# Side chains at the interface of a minibinder and a PilZ domain protein

Our target is a PilZ domain-containing protein from Polyangiaceae: MERRIGPRALCDYPLVAIVDGHRHTCRAVDLSVSGLVFEVPRGLVDRELSLTTAFELDVGAGRPIRLRGRPIWSKDRLQAIRFVSMNDADRLTLAEQLDRKKVLGDPLH

We start from a helical minibinder of 83 residues: SDQELVALLEYAGLLYILIRRSVKAGDAKRAREYISETRELIAELESILKNDKTDDEEEKNKLKQSIEFAKKVVKRGNELLAA

Structure prediction before any mutation:
């Protein structure tokens, strides 16, 4: 697991993965401004995700965040992705949600 | 690399959160210090991009992504201070 220096939060946000034109309802369980971890639904368990996959993440900010991500690792029922495209306003929204969860326990010195 | 992009985006995200917290606490001086730190990051990244002699379009796009996000952090931070 790569060491990360930025804020990160355990979460429970609705996530839709769009694979081969099909929408798969998922649950994001870990979030940062650069990536997330989600629980893989039955329809995706044995599927190789493409180099980039489209997602819609609902952080409760009125409209879902549209993003594309690439797989980093998978373990058991969890899949980690890195965001490869997301507009900057949505990335600020992610940072605001991370701040609201008060996940900064050890800020940069 | 992807690790470098992640680190840059997360660092800029952390700076934004620190700016927000400083503004919320009424500590405008500290907020301005974090904004200045973000501007220094932007300048460093723009220098790296300008001096990058590789033709690796993917790496250049990652660097540009980081710069654009950091610029949004500065813009939003200044808006928060002005409110």
């Amino acid at each position: 697991m790569e060491r990360r220096i930025g804020p990160r939060a355990l979460c429970d946000y609705p996530l839709v993965a769009i694979v081969d034109g099909h929408r798969h309802t998922c649950r994001a369980v870990d979030l940062s401004v650069s990536g997330l971890v989600f629980e893989v639904p039955r329809g995706l368990v044995d599927r190789e995700l493409s180099l980039t996959t489209a997602f819609e993440l609902d952080v409760g900010a009125g409209r879902p965040i549209r993003l594309r991500g690439r797989p980093i690792w998978s373990k058991d029922r969890l899949q980690a992705i890195r965001f490869v495209s997301m507009n900057d306003a949505d990335r600020l929204t992610l940072a605001e949600q991370l701040d609201r969860k008060k996940v900064l326990g050890d800020p940069l010195h | 690399s992807d690790q470098e992009l992640v680190a840059l985006l997360e660092y800029a995200g952390l700076l934004y959160i620190l700016i927000r917290r400083s503004v919320k606490a009424g500590d405008a001086k500290r907020a301005r210090e974090y904004i200045s730190e973000t501007r220094e990051l932007i300048a460093e990244l723009e220098s790296i991009l300008k001096n990058d002699k590789t033709d690796d379009e993917e790496e250049k796009n990652k660097l540009k992504q980081s710069i654009e996000f950091a610029k949004k952090v500065v813009k939003r931070g200044n808006e928060l201070l002005a409110a």

Let me walk you around the site. The target offers loops around R3 to R8 and V33 to S34, a strand surface carrying R70 and R82 to S85, and a helical face running from D88 through R91, L92, A95 and E96 to D99. The binder meets these with its first and third helices.

The structures and binding effects I describe may be plausible, but all are computed and none is measured. Each mutant carries one binder substitution and is compared with the current lead, the best design up to that point.

## The target's strand arginines and D88

We begin with D2→M, and my guess, going by the prediction, is that it greatly weakens binding. D2, at the start of helix 1, forms salt bridges with the target's R70 and R82. Methionine cannot pair with those charges, which may be why the mutant finds no reliable binding position. We keep the starting design.

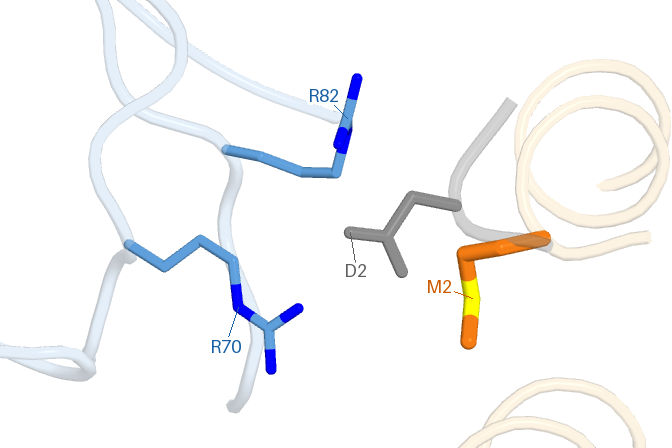
D2→M overlaid on the earlier pose, with the old side chain gray, the new one orange, and target residues R70 and R82 blue. These views use one predicted model apiece and draw its polar contacts as dashes; the text goes by what most predictions agree on, which may be fewer bonds.

Computed for K72→A: much tighter binding. Both side chains rest against the target's D88 from helix 3. With alanine, binder Q65 gains a hydrogen bond to the backbone of target V84 and binder A7 meets target I5, while some other contacts lapse. Perhaps the shorter side chain lets the helices settle differently. This becomes the current lead.

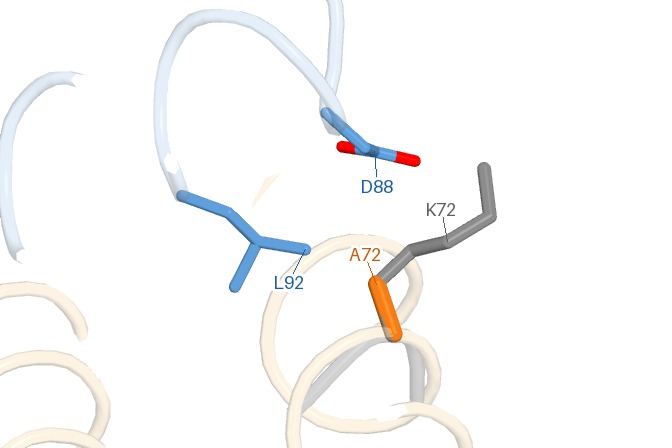
K72→A with target residues D88 and L92.

When E68→K is evaluated for binding, the predicted call is neutral. On helix 3, E68 sits close to the like charge of target D88, and lysine turns that into a salt bridge. You might expect a gain, but contacts with the target's I5 and G6 disappear, possibly cancelling it. We keep E68.

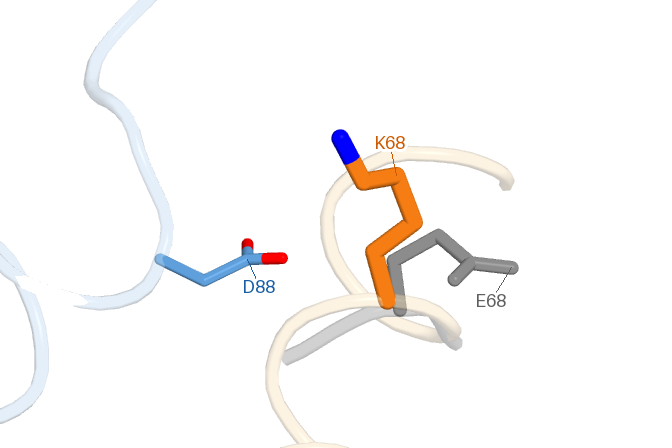
E68→K beside target D88.

## Along the binder's first helix

What does Q3→H mean for complex formation? No real difference is predicted. Glutamine and histidine each only graze the target's R3, so there seems little to gain or lose, and the current lead stands.

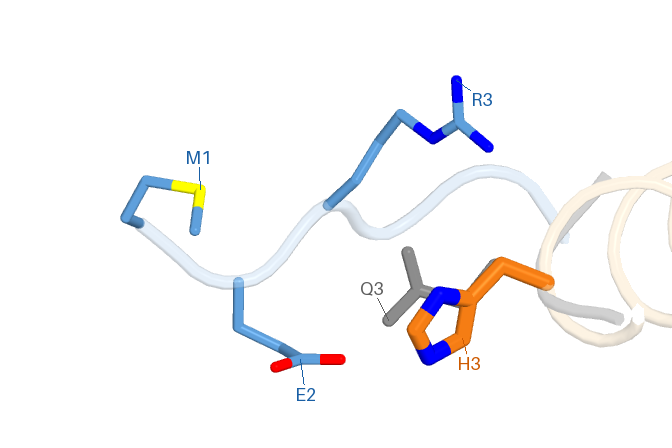
Q3→H with target residues M1, E2 and R3.

For Y16→V, the model expects binding to fall sharply. The tyrosine lies across the target's L92, A95 and E96 and hydrogen-bonds to E96. With valine, no convincing complex emerges. I infer that this face needs the ring's reach, its hydroxyl, or both. Y16 stays.

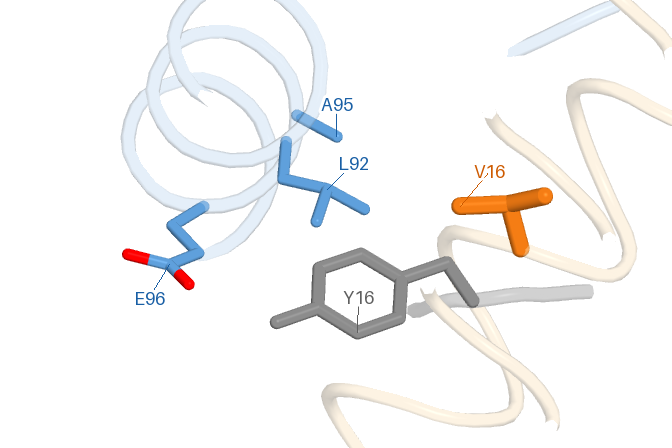
Y16→V overlaid on the earlier pose, with target residues L92, A95 and E96.

My reading of the prediction for R20→L is that it weakens binding. Arginine forms salt bridges with the target's E96 and D99, although it also approaches the target's positive R100. Leucine still touches E96 and avoids that repulsion, but gives up the bridges, apparently a poor trade on this acidic patch. We retain R20.

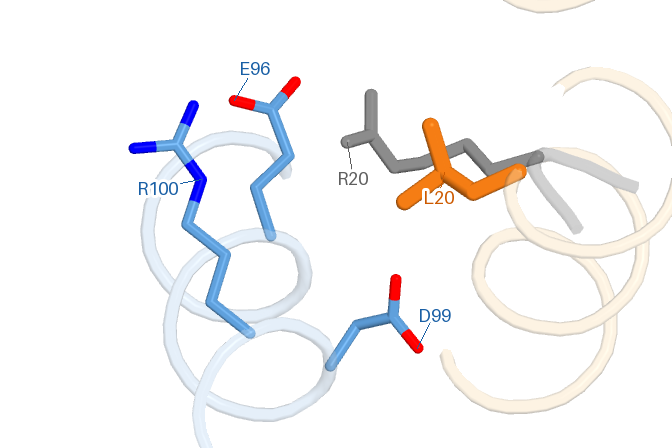
R20→L with target residues E96, D99 and R100.

Computed for D2→M, now alongside A72: tighter binding. In this background the aspartate bridges only to target R70. Methionine instead leans on target R82, while binder E58 engages both arginines and binder K62 hydrogen-bonds to the backbone of target F83. E58 may be taking over the charge pairing. Notice that the same substitution can fare oppositely in two backgrounds. The current lead is now D2→M/K72→A.

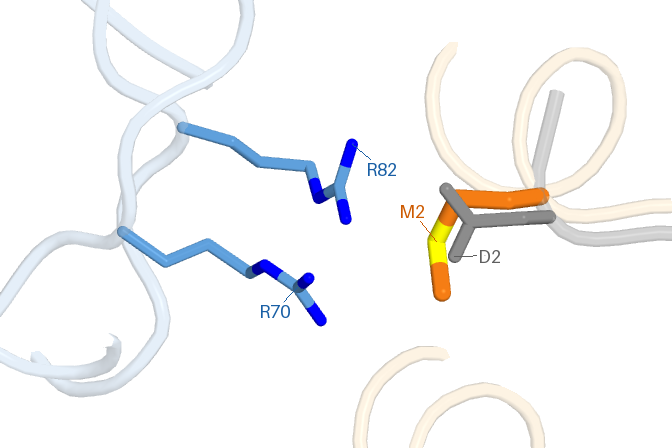
D2→M with target residues R70 and R82.

## The strand edge and the binder's second helix

We evaluate Q65→M, and the predicted effect on binding is strongly unfavorable. From helix 3, glutamine hydrogen-bonds to the target's V84 backbone and to R91. Methionine has no amide and merely brushes them, and binder E58 loses its hold on the target's arginines. Polar contacts appear to matter here, and we keep Q65.

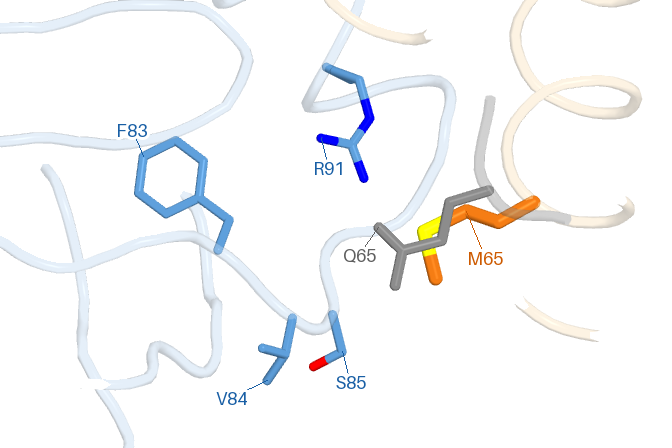
Q65→M with target residues F83, V84, S85 and R91.

Take A43→E and its modelled consequence for the complex: essentially no difference. Neither residue at this helix 2 position makes a lasting target contact. Binder L8 and E44 pick up the target's R3, without evident benefit, so the substitution is left behind.

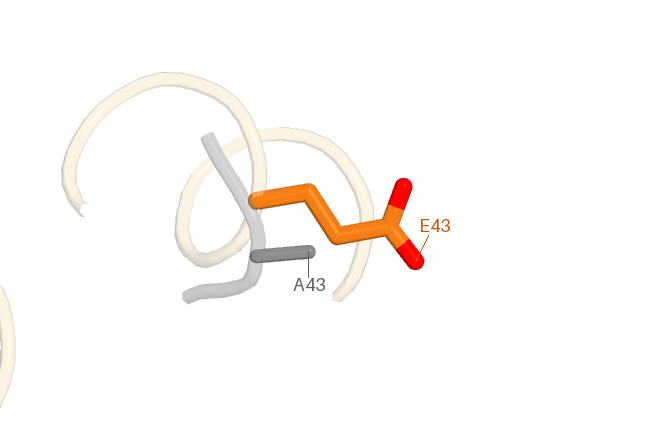
A43→E, with no target residue near enough to be drawn.

## The target's loops and D99

For E10→M, the model expects binding to drop steeply. This helix 1 glutamate nestles against the target's I5, V33 and S34, with a salt bridge to R8 and a hydrogen bond to S34. Methionine offers length without the carboxylate, and the mutant cannot be placed with confidence. E10 remains.

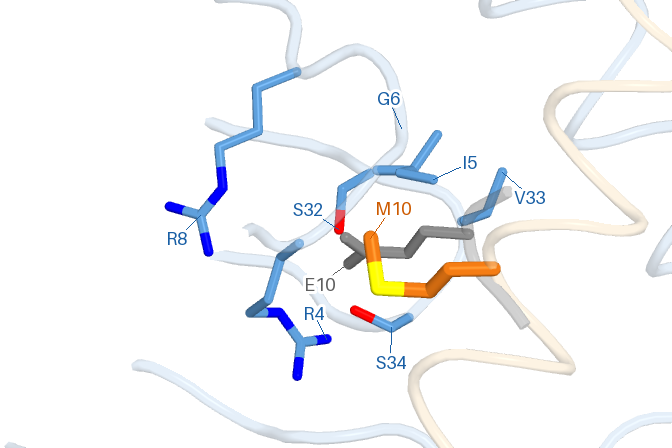
E10→M among target residues including I5, R8, V33 and S34.

My guess from the calculation is that R21→H leaves binding about unchanged. Further along helix 1, arginine's salt bridge to target D99 gives way to a hydrogen bond and close contact from histidine. Either polar partner seems to serve, and we stay with R21.

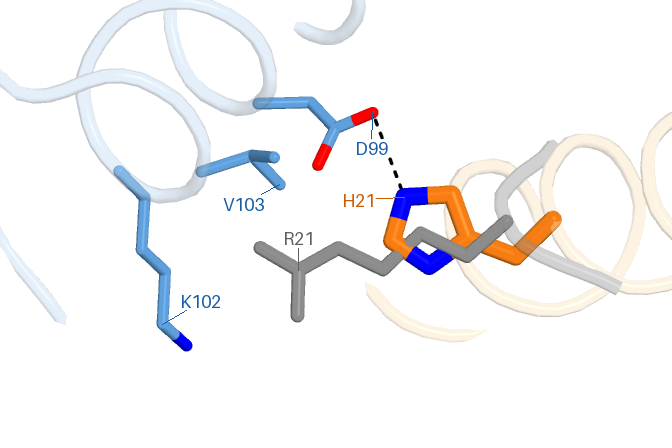
R21→H with target residues D99, K102 and V103.

Computed for E10→S: much weaker binding. Serine can hydrogen-bond, but it is short and cannot replace the salt bridge to target R8, and again no dependable complex appears. Together with the methionine mutant, this suggests that the loops want glutamate's charge, probably at glutamate's reach. We keep E10.

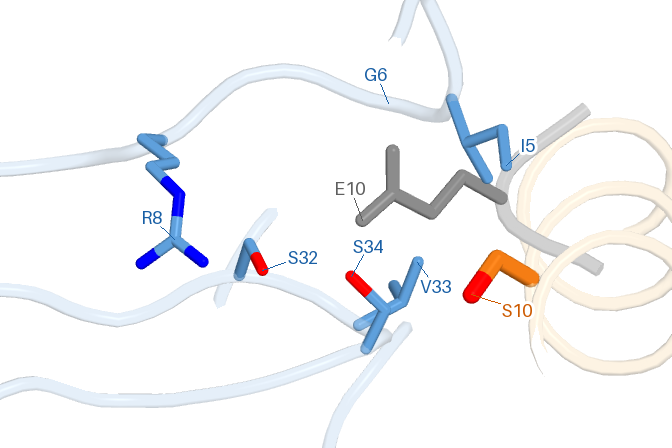
E10→S among target residues including R8, S32, V33 and S34.

On evaluation, the predicted call for L9→W is strongly unfavorable. The leucine on helix 1 fits against the target's S34 and R91, whereas tryptophan leaves the binder without a well-defined position. The large indole is probably too much for that space, so L9 stays.

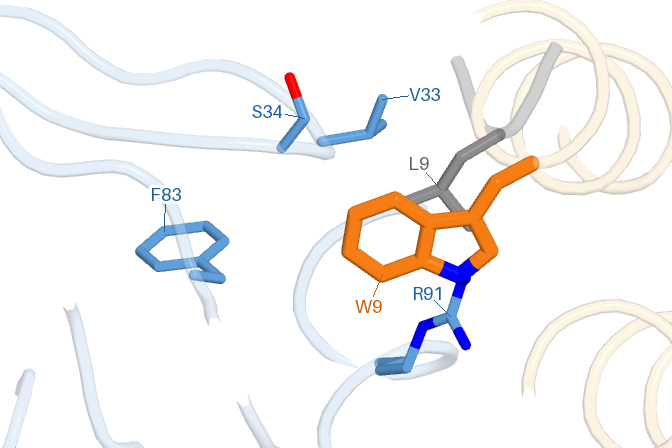
L9→W with target residues V33, S34, F83 and R91.

## From the strands to the target's helical face

Now K62→V, and its predicted consequence for complex formation: a gain. Lysine's hydrogen bond to the backbone of target F83 goes, and valine only skims target R82. Its helix 3 neighbors rearrange, however: Q65 switches its backbone hydrogen bond from target V84 to F83, and binder N61 takes up V84. The benefit may lie in that arrangement more than in valine's own contact. V62 joins the current lead.

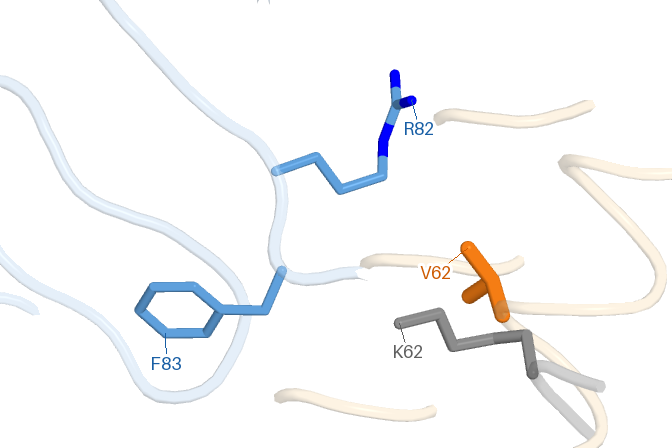
K62→V with target residues R82 and F83.

For R76→I, the model expects binding to fall. Both side chains contact the target's L92 from helix 3, so the local contacts do not explain it. Elsewhere, binder R20 loses its salt bridge to target D99, which may contribute. We retain R76.

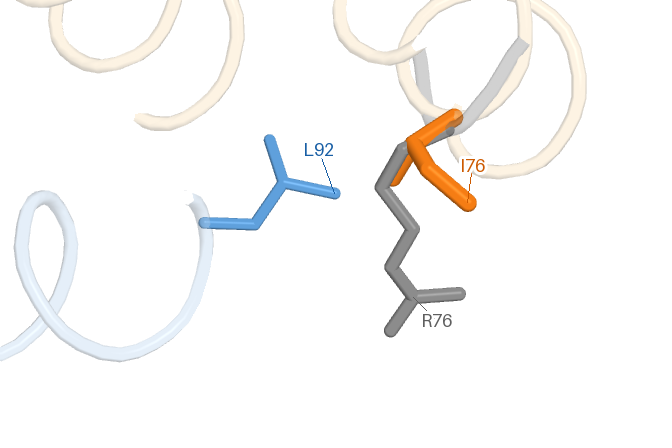
R76→I beside target L92.

Going by the prediction, I would say I17→K leaves binding about where it is. Isoleucine on helix 1 touches the target's P7 and D99. Lysine keeps only D99 and, despite its charge, forms no salt bridge there. Binder A72 gains contact with target L92, perhaps compensating. I17 stays.

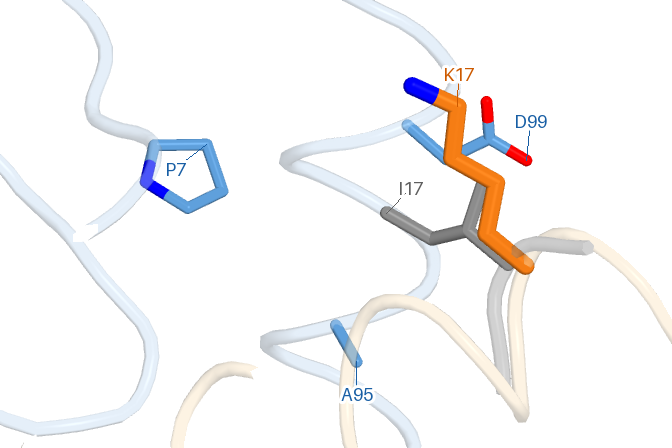
I17→K with target residues P7, A95 and D99.

Computed for V73→W: far weaker binding. This helix 3 valine hardly reaches the target's L92, yet with tryptophan no trustworthy arrangement of the complex is found. I suspect the ring crowds the interface or the binder's own helices, since a light contact need not mean spare room. We keep V73.

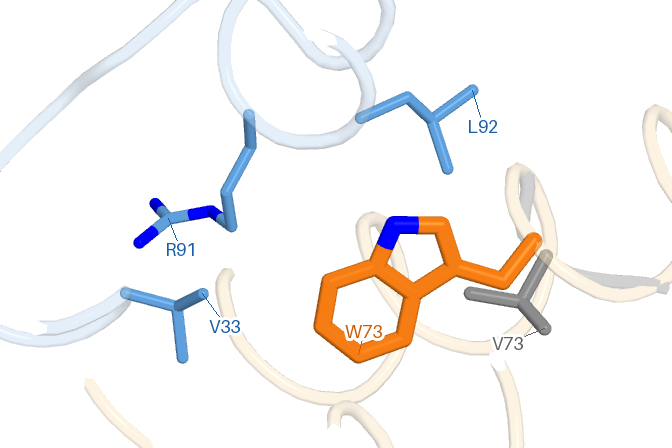
V73→W overlaid on the earlier pose, with target residues V33, R91 and L92.

Evaluating G13→A gives a neutral prediction for binding. Glycine on helix 1 makes only glancing contact with target P7, and the added methyl meets target V33. Meanwhile, binder E10 and R20 lose their salt bridges to the target's R8 and D99, which may offset the new packing. The current lead is unchanged.

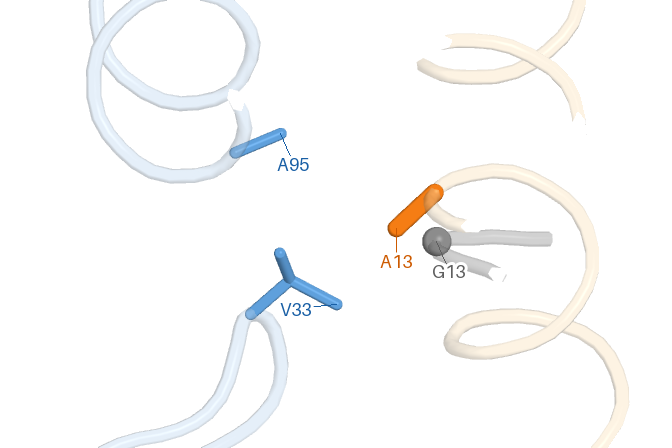
G13→A with target residues V33 and A95.

Consider Q65→Y and its computed consequence for the complex: a large loss. Tyrosine preserves the hydrogen bond to the target's F83 backbone and the contact with V84, but lies against target R91 without hydrogen-bonding to it. Binder N61 also loses its packing against V84. Methionine lacks the R91 bond too, so I suspect that bond matters. We keep glutamine.

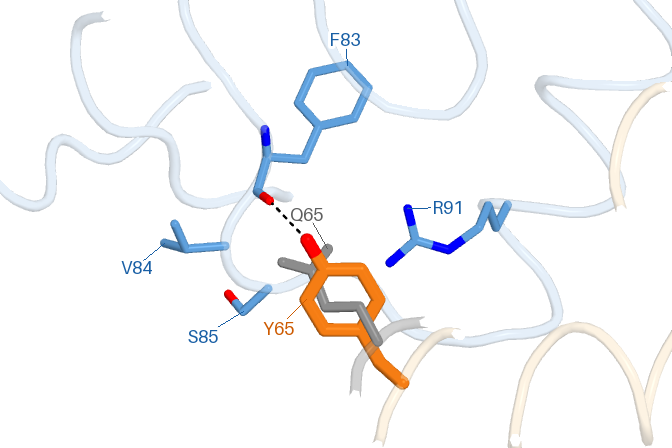
Q65→Y with target residues F83, V84, S85 and R91.

## The interface as a whole

The best design of the series is D2→M/K62→V/K72→A. It is predicted to bind far better than the starting design, and its interface is modelled with confidence.

Here is its sequence: SMQELVALLEYAGLLYILIRRSVKAGDAKRAREYISETRELIAELESILKNDKTDDEEEKNVLKQSIEFAKAVVKRGNELLAA

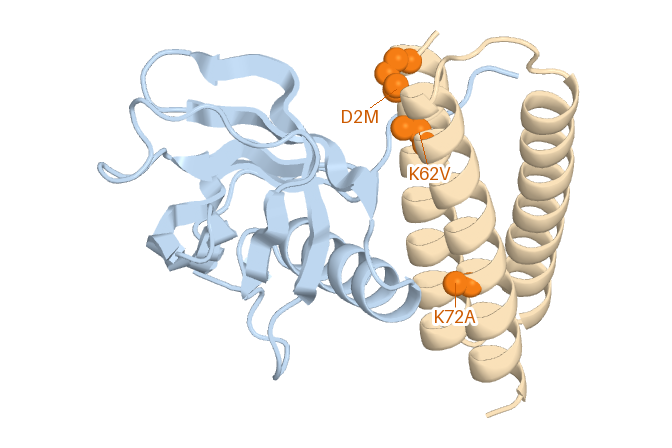
The whole final complex, with the target pale blue, the binder pale orange, and side chains that differ from the start as orange spheres.

So what does this target want from a binder? On helix 1, the predictions favor glutamate at 10 for the target's R8, S32 and S34, a moderately sized hydrophobic residue at 9, tyrosine at 16 across the target's helical face, and arginine at 20 for its acidic patch.

On helix 3, they favor glutamine at 65, linking the target's strand backbone to R91, and arginine over isoleucine at 76. Alanine at 72 and valine at 62 are preferred to lysine, apparently through contacts made by other residues. Back on helix 1, methionine at 2 is favored only once A72 is present, where binder E58 can pair with the target's arginines.

Binder positions 3, 13, 17, 21, 43 and 68 tolerate the substitutions tried, without predicted gain. The predictions argue against tryptophan at 9 or 73, and against giving up the polar contacts at 10, 16, 20 and 65. They also favor judging each new contact by what happens across the rest of the interface.